Target, a DUF2783 domain-containing protein from Pseudomonadota: MHLDTRLRLPDPDAFYEALIDMHRDLPDSESQLVNAKLVLLLANQIGDLDVLREAMALARSGAAVLEGAPGAPALQ

Starting nanobody: QVQLVESGGGLVQPRGSLRLSCAASGFVSGILIMSWYRQAPGKEREMVSTILIKSGPTNYSDSVKGRFTISRDNAKNTVYLHMNSLKPEDTAVYYCNAFDLQNEPWGQGTQVTVSS

Co-folded model of the target and the binder:
């Protein structure tokens, strides 16, 4: 299957509010942990690696990456 | 079901070192994340370090970053917490925790006491 990028959330504002509430009163390290758990739970619900790889590629696009010494791999 | 058993706690002087172990048994093939937490008397439990078991990435709370290292030995189904430069503030019961999508089992804890 392929990733569907059309808006499918019936109430995106309610979803964003729930995400904010999930992180309320968490230090940064706990926030990173709960995000990792959420990604794993949602990825398991989707259960299609082709869709998930497309989502990861899209999420990574535009991100600033760290450049190493000359000759290090760079994502273009 | 997964069982976790912590060990390696004890009494140590400031600036000393300890290595904690968390051995996992039971259905361990489903474990995705293992974490160390600690709870000092009268305080809430706090995350110390975490590792993604399959791929290896680690993370640390700010209070231990640079002093503690989490590592894994997947052949033994064990994670370690290498604690260096210990401070009295590190005195707590240390708990191991795992996440496998269905459950989040906890160990019984191991006491670490840093004398002053």
């Amino acid at each position: 299957m392929h990733l569907d990028t059309r808006l499918r959330l019936p109430d995106p504002d309610a979803f964003y509010e729930a995400l904010i509430d999930m992180h309320r009163d968490l230090p940064d390290s706990e926030s990173q942990l709960v995000n990792a758990k959420l990604v794993l739970l949602l990825a398991n619900q989707i259960g299609d690696l082709d869709v998930l790889r497309e989502a990861m590629a899209l999420a990574r696009s535009g991100a600033a990456v760290l450049e190493g010494a000359p000759g290090a791999p760079a994502l273009q | 079901q997964v069982q976790l058993v912590e060990s390696g706690g004890g009494l140590v002087q400031p600036r000393g070192s300890l290595r904690l172990s968390c051995a996992a048994s039971g259905f361990v093939s489903g474990i995705l994340i293992m974490s160390w937490y600690r709870q000092a008397p009268g305080k809430e439990r706090e995350m110390v370090s975490t590792i993604l078991i399959k791929s290896g990435p680690t993370n640390y709370s700010d209070s231990v970053k640079g002093r503690f290292t989490i590592s894994r030995d997947n052949a033994k189904n064990t994670v370690y917490l290498h604690m260096n430069s210990l401070k009295p503030e590190d005195t707590a019961v240390y708990y191991c925790n795992a996440f496998d999508l269905q459950n989040e089992p906890w160990g019984q804890g191991t006491q670490v006491t840093v004398s002053s």

The site was a helical surface running from Ser29 to Asn44 of the target, with Leu33, Leu40 and Leu41 set among polar and charged residues. The nanobody met it with all three CDR loops and with framework residue Met47. Numbering is sequential along each chain, not by an antibody scheme. All structures and binding outcomes here were computed, not measured. Each variant was compared with the template, the best design up to that point.

## Variant 1: Tyr32

Changing leucine 32 to tyrosine in CDR1 left predicted affinity about the same. Both side chains lay against target Leu40. Binder Ile33 gained a contact with target Ala36, but to no clear benefit, and the starting design remained the template.

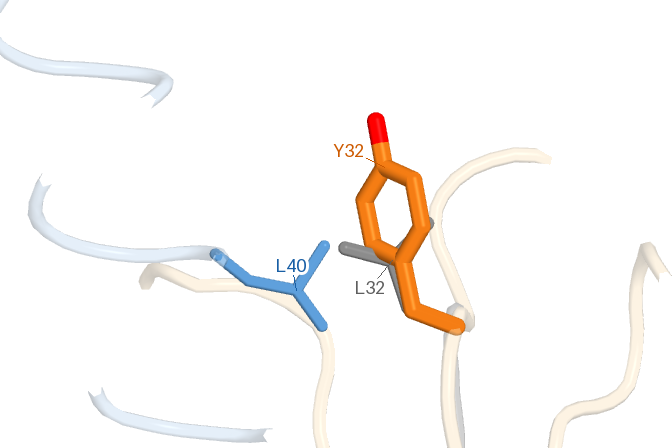
Leucine 32 (gray) to tyrosine (orange), beside target Leu40 (blue). These views use one predicted model apiece and draw its polar contacts as dashes; a bond that most other predictions lack is treated as absent in the text.

## Variant 2: Gly101

The substitution of leucine 101 to glycine in CDR3 sharply decreased predicted affinity. Leucine had rested against target Leu40, Leu41 and Asn44, and without it the complex could not be modelled reliably. Glycine probably both emptied this patch and loosened the loop.

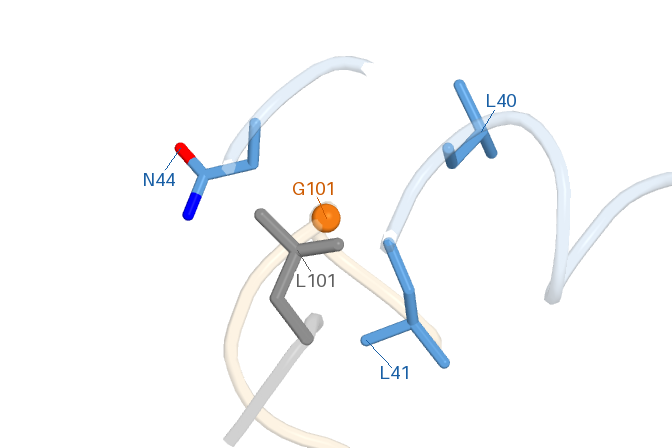
Leucine 101 to glycine, with target Leu40, Leu41 and Asn44.

## Variant 3: Ile99 and Pro101

Predicted affinity fell steeply with phenylalanine 99 to isoleucine and leucine 101 to proline. The original CDR3 pair had covered target Lys37, Leu40, Leu41 and Asn44, whereas the variant had no dependable placement. The lost ring, the constrained backbone or both could have been responsible.

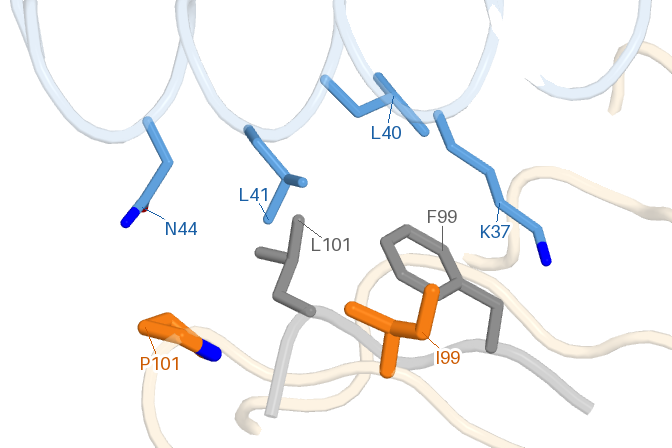
Phenylalanine 99 to isoleucine and leucine 101 to proline, with target Lys37, Leu40, Leu41 and Asn44.

## Variant 4: His104

With glutamate 104 changed to histidine in CDR3, predicted affinity held steady. Glutamate had formed a salt bridge with target Lys37, while histidine made no lasting contact. The bridge therefore seemed dispensable, as can happen when water competes for charged groups. The template kept glutamate.

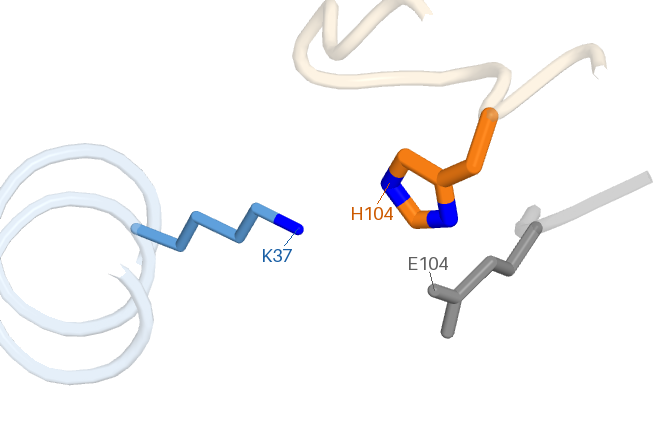
Glutamate 104 to histidine, with target Lys37.

## Variant 5: Leu33 and Pro99

Combining isoleucine 33 to leucine in CDR1 with phenylalanine 99 to proline greatly decreased predicted affinity. Isoleucine had touched target Leu33 and Leu40, and phenylalanine target Lys37, Leu40 and Leu41. No convincing complex emerged. Proline was the more drastic change, but its effect was not isolated.

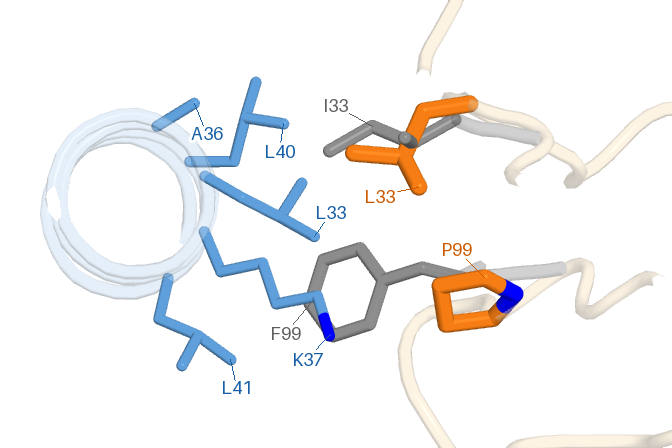
Isoleucine 33 to leucine and phenylalanine 99 to proline, overlaid on the template's pose, with target Leu33, Ala36, Lys37, Leu40 and Leu41.

## Variant 6: Val59

Changing asparagine 59 to valine in CDR2 made little difference to predicted affinity. A hydrogen bond to target Gln32 gave way to packing against target Ser29 and Gln32. The trade appeared even, and valine was not adopted.

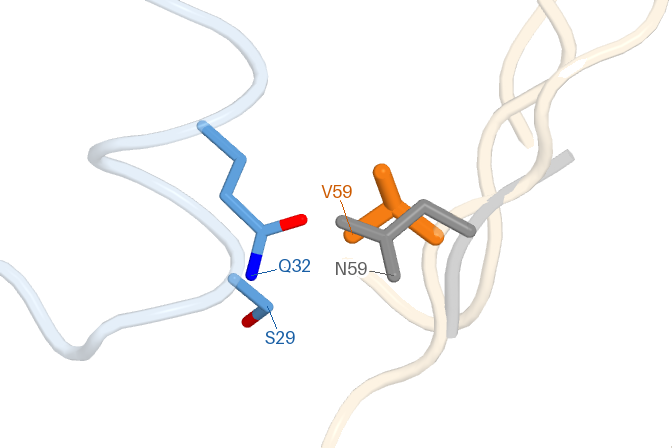
Asparagine 59 to valine, with target Ser29 and Gln32.

## Variant 7: Met33 and Met50

Predicted affinity decreased when isoleucine 33 to methionine was paired with threonine 50 to methionine in CDR2. Both original residues had contacted target Leu33, and the variant's position was uncertain. Two long, flexible side chains may have been costly to settle around the same leucine.

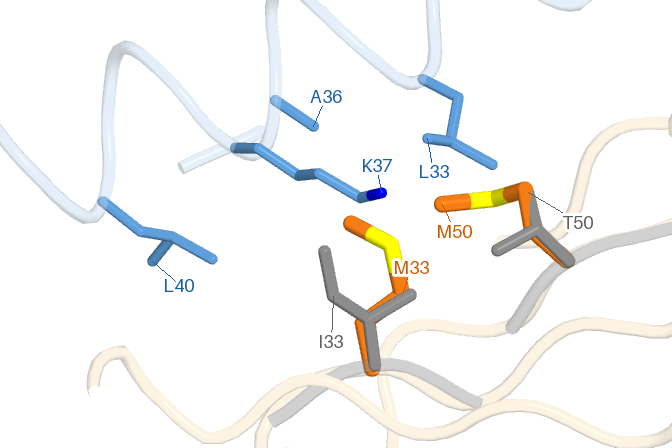
Isoleucine 33 and threonine 50 each to methionine, with target Leu33, Ala36, Lys37 and Leu40.

## Variant 8: Thr32 and Leu99

Leucine 32 to threonine, together with phenylalanine 99 to leucine, caused a large decrease in predicted affinity. Both positions had leaned on target Leu40, and no reliable arrangement was found afterwards. The smaller side chains may have left that area poorly covered, though neither could be blamed alone.

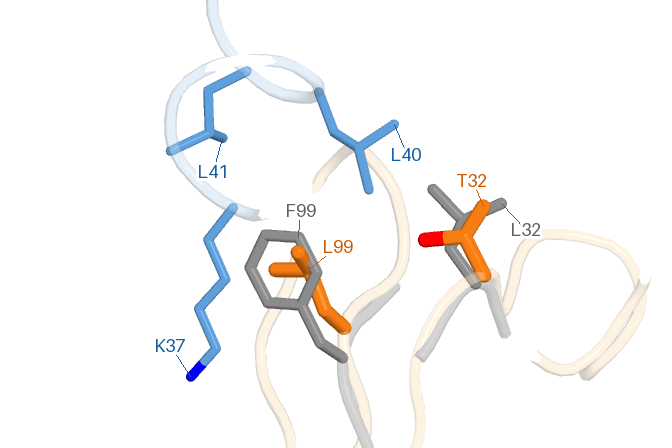
Leucine 32 to threonine and phenylalanine 99 to leucine, with target Lys37, Leu40 and Leu41.

## Variant 9: Arg99

Changing phenylalanine 99 to arginine decreased predicted affinity severely. The ring's contacts with target Lys37, Leu40 and Leu41 gave way to an ill-defined complex. A positive charge was probably a poor match for a lysine and its hydrophobic neighbors.

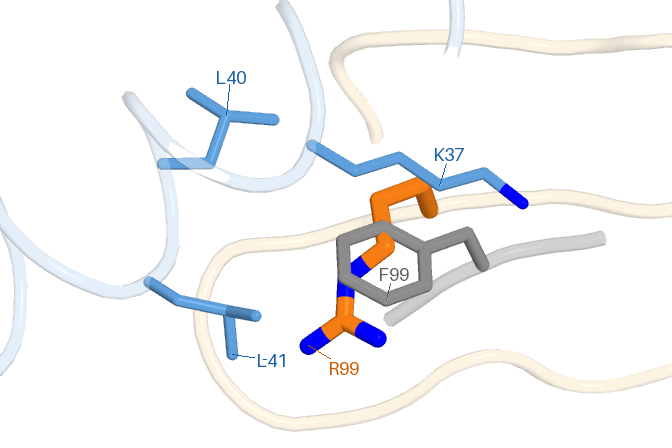
Phenylalanine 99 to arginine, with target Lys37, Leu40 and Leu41.

## Variant 10: Phe50

Changing threonine 50 to phenylalanine increased predicted affinity. Threonine had reached only target Leu33, while the ring also lay against target Gln32. Nearby, binder Ile33 gained packing with target Ala36, and binder Asn59 with target Gln32. The larger side chain apparently filled spare room along the helix, and this variant became the template.

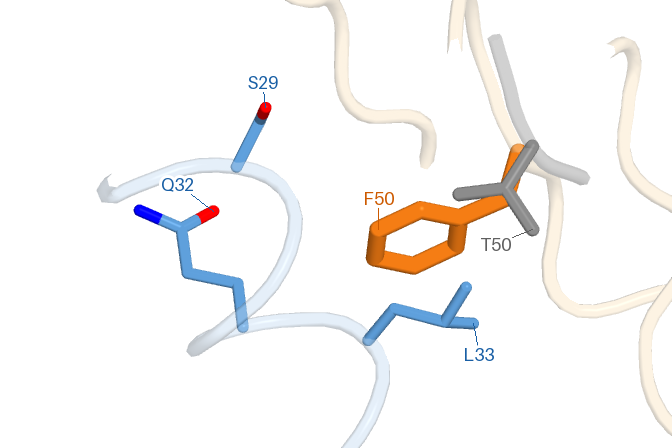
Threonine 50 to phenylalanine, with target Ser29, Gln32 and Leu33.

## Variant 11: Tyr99 and Trp104

Phenylalanine 99 to tyrosine and glutamate 104 to tryptophan together decreased predicted affinity. Tyrosine retained target Lys37 but not Leu40 or Leu41, and tryptophan only grazed Lys37 where the salt bridge had been. Binder Met47 gained target Leu33, while binder Ile33 lost target Ala36. A looser CDR3 fit was a plausible cause.

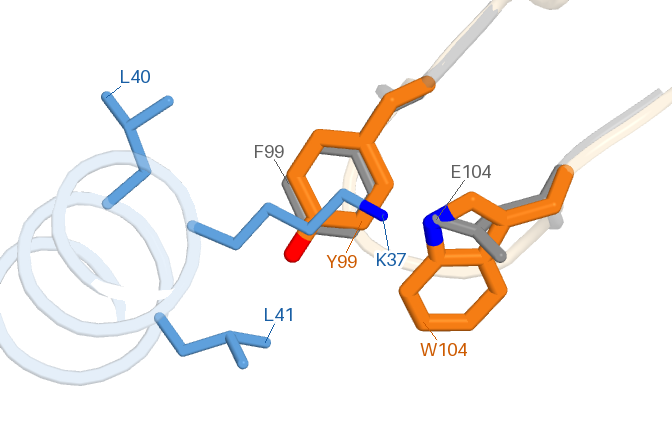
Phenylalanine 99 to tyrosine and glutamate 104 to tryptophan, with target Lys37, Leu40 and Leu41.

## Variant 12: Gln32

Predicted affinity increased on changing the binder's leucine 32 to glutamine. Both residues sat against target Leu40, so the contacts did not explain the gain. Glutamine may have preserved the packing while offering a polar tip to water. It joined Phe50 in the template.

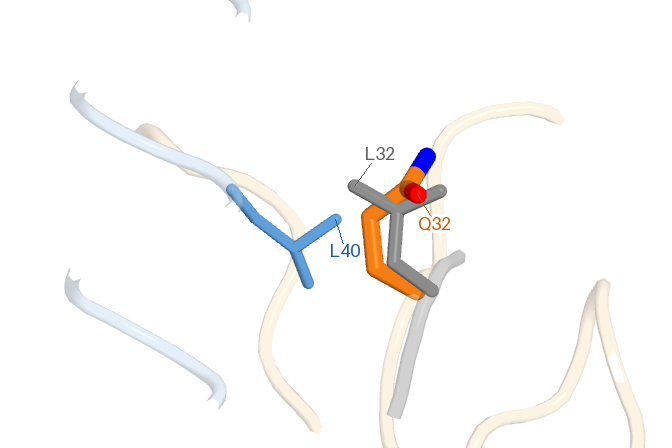
Leucine 32 to glutamine, with target Leu40.

## Variant 13: His59

The substitution of asparagine 59 to histidine left predicted affinity essentially unchanged. Like valine earlier, histidine exchanged the hydrogen bond to target Gln32 for packing against target Ser29 and Gln32. The position seemed tolerant of varied chemistry, and asparagine stayed.

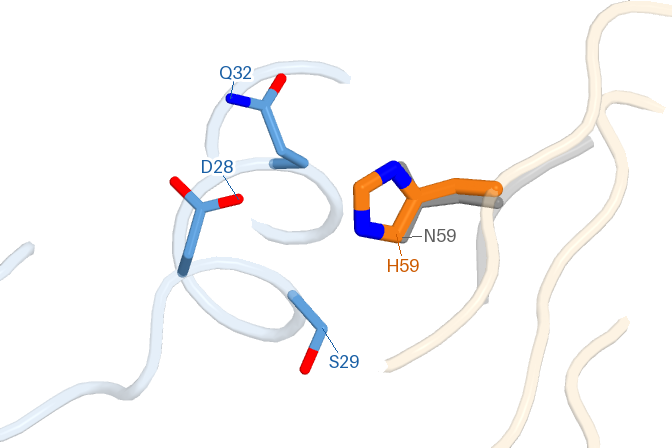
Asparagine 59 to histidine, with target Asp28, Ser29 and Gln32.

## Variant 14: Thr50

Reverting phenylalanine 50 to threonine greatly decreased predicted affinity. Threonine kept target Leu33 but no longer reached target Gln32. Binder Ile33 also lost target Ala36 and Lys37, and framework Tyr37 lost its packing with target Glu30, although binder Met47 regained a backbone hydrogen bond to that glutamate. The ring thus appeared to support contacts well beyond its own.

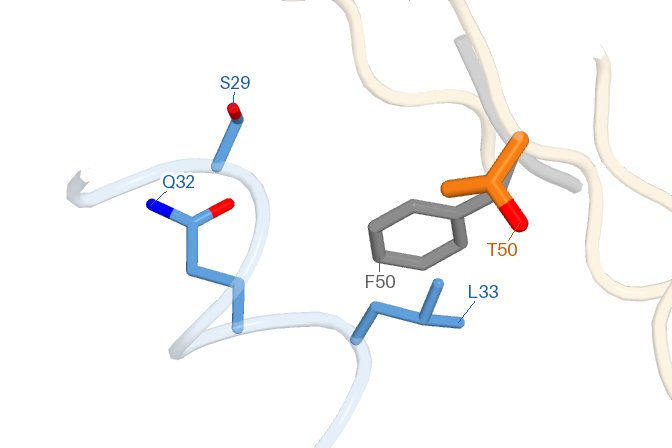
Phenylalanine 50 to threonine, with target Ser29, Gln32 and Leu33.

## Variant 15: Leu50 and Tyr99

A large decrease in predicted affinity followed phenylalanine 50 to leucine with phenylalanine 99 to tyrosine. In the template, Phe50 had covered target Gln32 and Leu33, and Phe99 target Lys37 and Leu41. The variant could not be placed with confidence, and this result alone did not separate the substitutions.

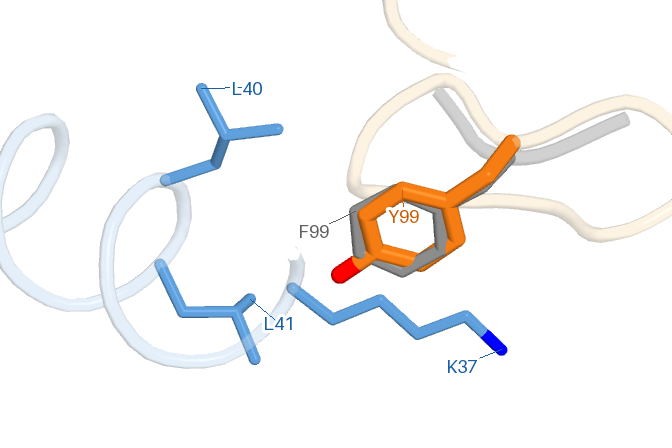
Phenylalanine 99 to tyrosine, with target Lys37, Leu40 and Leu41.

## Variant 16: Asp101

Changing leucine 101 to aspartate sharply decreased predicted affinity. Where leucine had nestled against target Leu40, Leu41 and Asn44, aspartate only brushed them. It was probably too short to fill the space, and its charge costly to bury beside leucines.

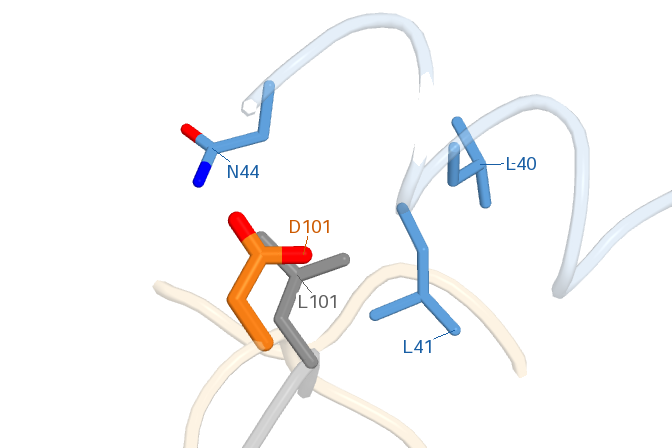
Leucine 101 to aspartate, with target Leu40, Leu41 and Asn44.

## Variant 17: Tyr99

On its own, phenylalanine 99 to tyrosine left predicted affinity about level. Tyrosine held target Lys37 but lost Leu41. Binder Met47 gained target Leu33, while binder Ile33 lost target Ala36 and Lys37. The template kept phenylalanine, but the result suggested that the decreases in variants 11 and 15 depended on Trp104 and Leu50, alone or in combination with tyrosine.

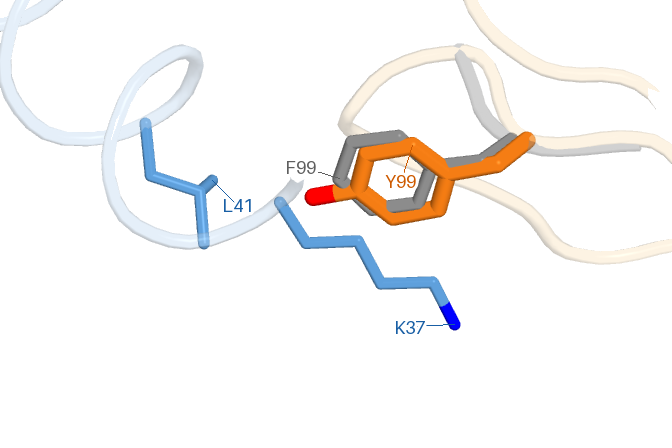
Phenylalanine 99 to tyrosine, with target Lys37 and Leu41.

## Variant 18: Glu52 and Gln101

Leucine 52 to glutamate in CDR2 and leucine 101 to glutamine together increased predicted affinity. Position 52 stayed peripheral, skimming target Ala36 before and both Ala36 and Leu40 after. Glutamine gave up leucine's packing with target Leu40 and Asn44, kept Leu41, and formed a hydrogen bond to the backbone of Leu40. Unlike aspartate, it offered a neutral hydrogen bond donor with longer reach. That may have helped, but neither substitution was tested alone. Both were carried forward.

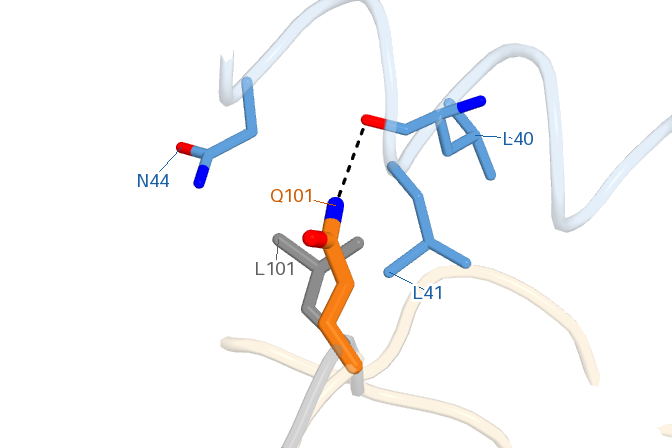
Leucine 101 to glutamine, with target Leu40, Leu41 and Asn44.

## The resulting design

Variant 18 was the best overall, differing from the start by Gln32, Phe50, Glu52 and Gln101. Its predicted affinity was far higher than the starting nanobody's, and its interface was modelled with confidence.

Final nanobody: QVQLVESGGGLVQPRGSLRLSCAASGFVSGIQIMSWYRQAPGKEREMVSFIEIKSGPTNYSDSVKGRFTISRDNAKNTVYLHMNSLKPEDTAVYYCNAFDQQNEPWGQGTQVTVSS

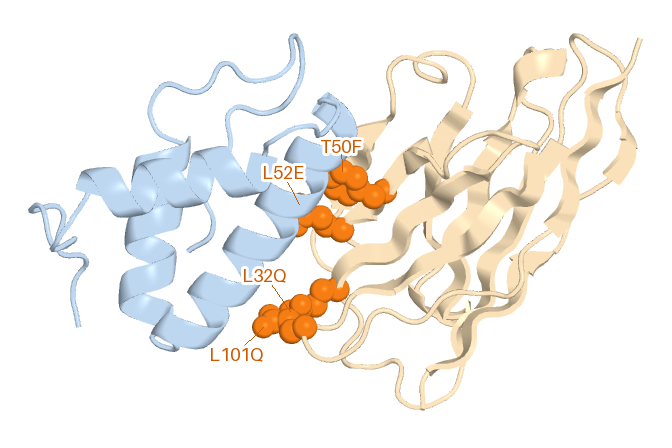
The final complex, with the target pale blue, the binder pale orange and the substituted side chains as orange spheres.

## What the predictions favored

The predictions favored aromatic rings at binder positions 50 and 99. Phenylalanine 50 covered target Gln32 and Leu33, and had the clearest support because it was tested in both directions. Phenylalanine 99 lay against target Lys37 and Leu41, with tyrosine tolerated as a single substitution. Hydrophobic Ile33 of the binder spanned target Leu33, Ala36, Lys37 and Leu40, while framework Tyr37 and Met47 met the site around target Glu30.

Near target Leu40, uncharged side chains long enough to pack fared best: glutamine at binder position 32, and at 101 either leucine or, alongside Glu52, glutamine. Binder position 59 was permissive, and 104 accepted histidine despite losing its salt bridge.

The predictions argued against glycine or aspartate at 101, arginine at 99 and threonine at 50. Every variant that removed the aromatic ring at 50 or 99, or introduced proline into CDR3, lost much predicted affinity, although most of these carried a second substitution.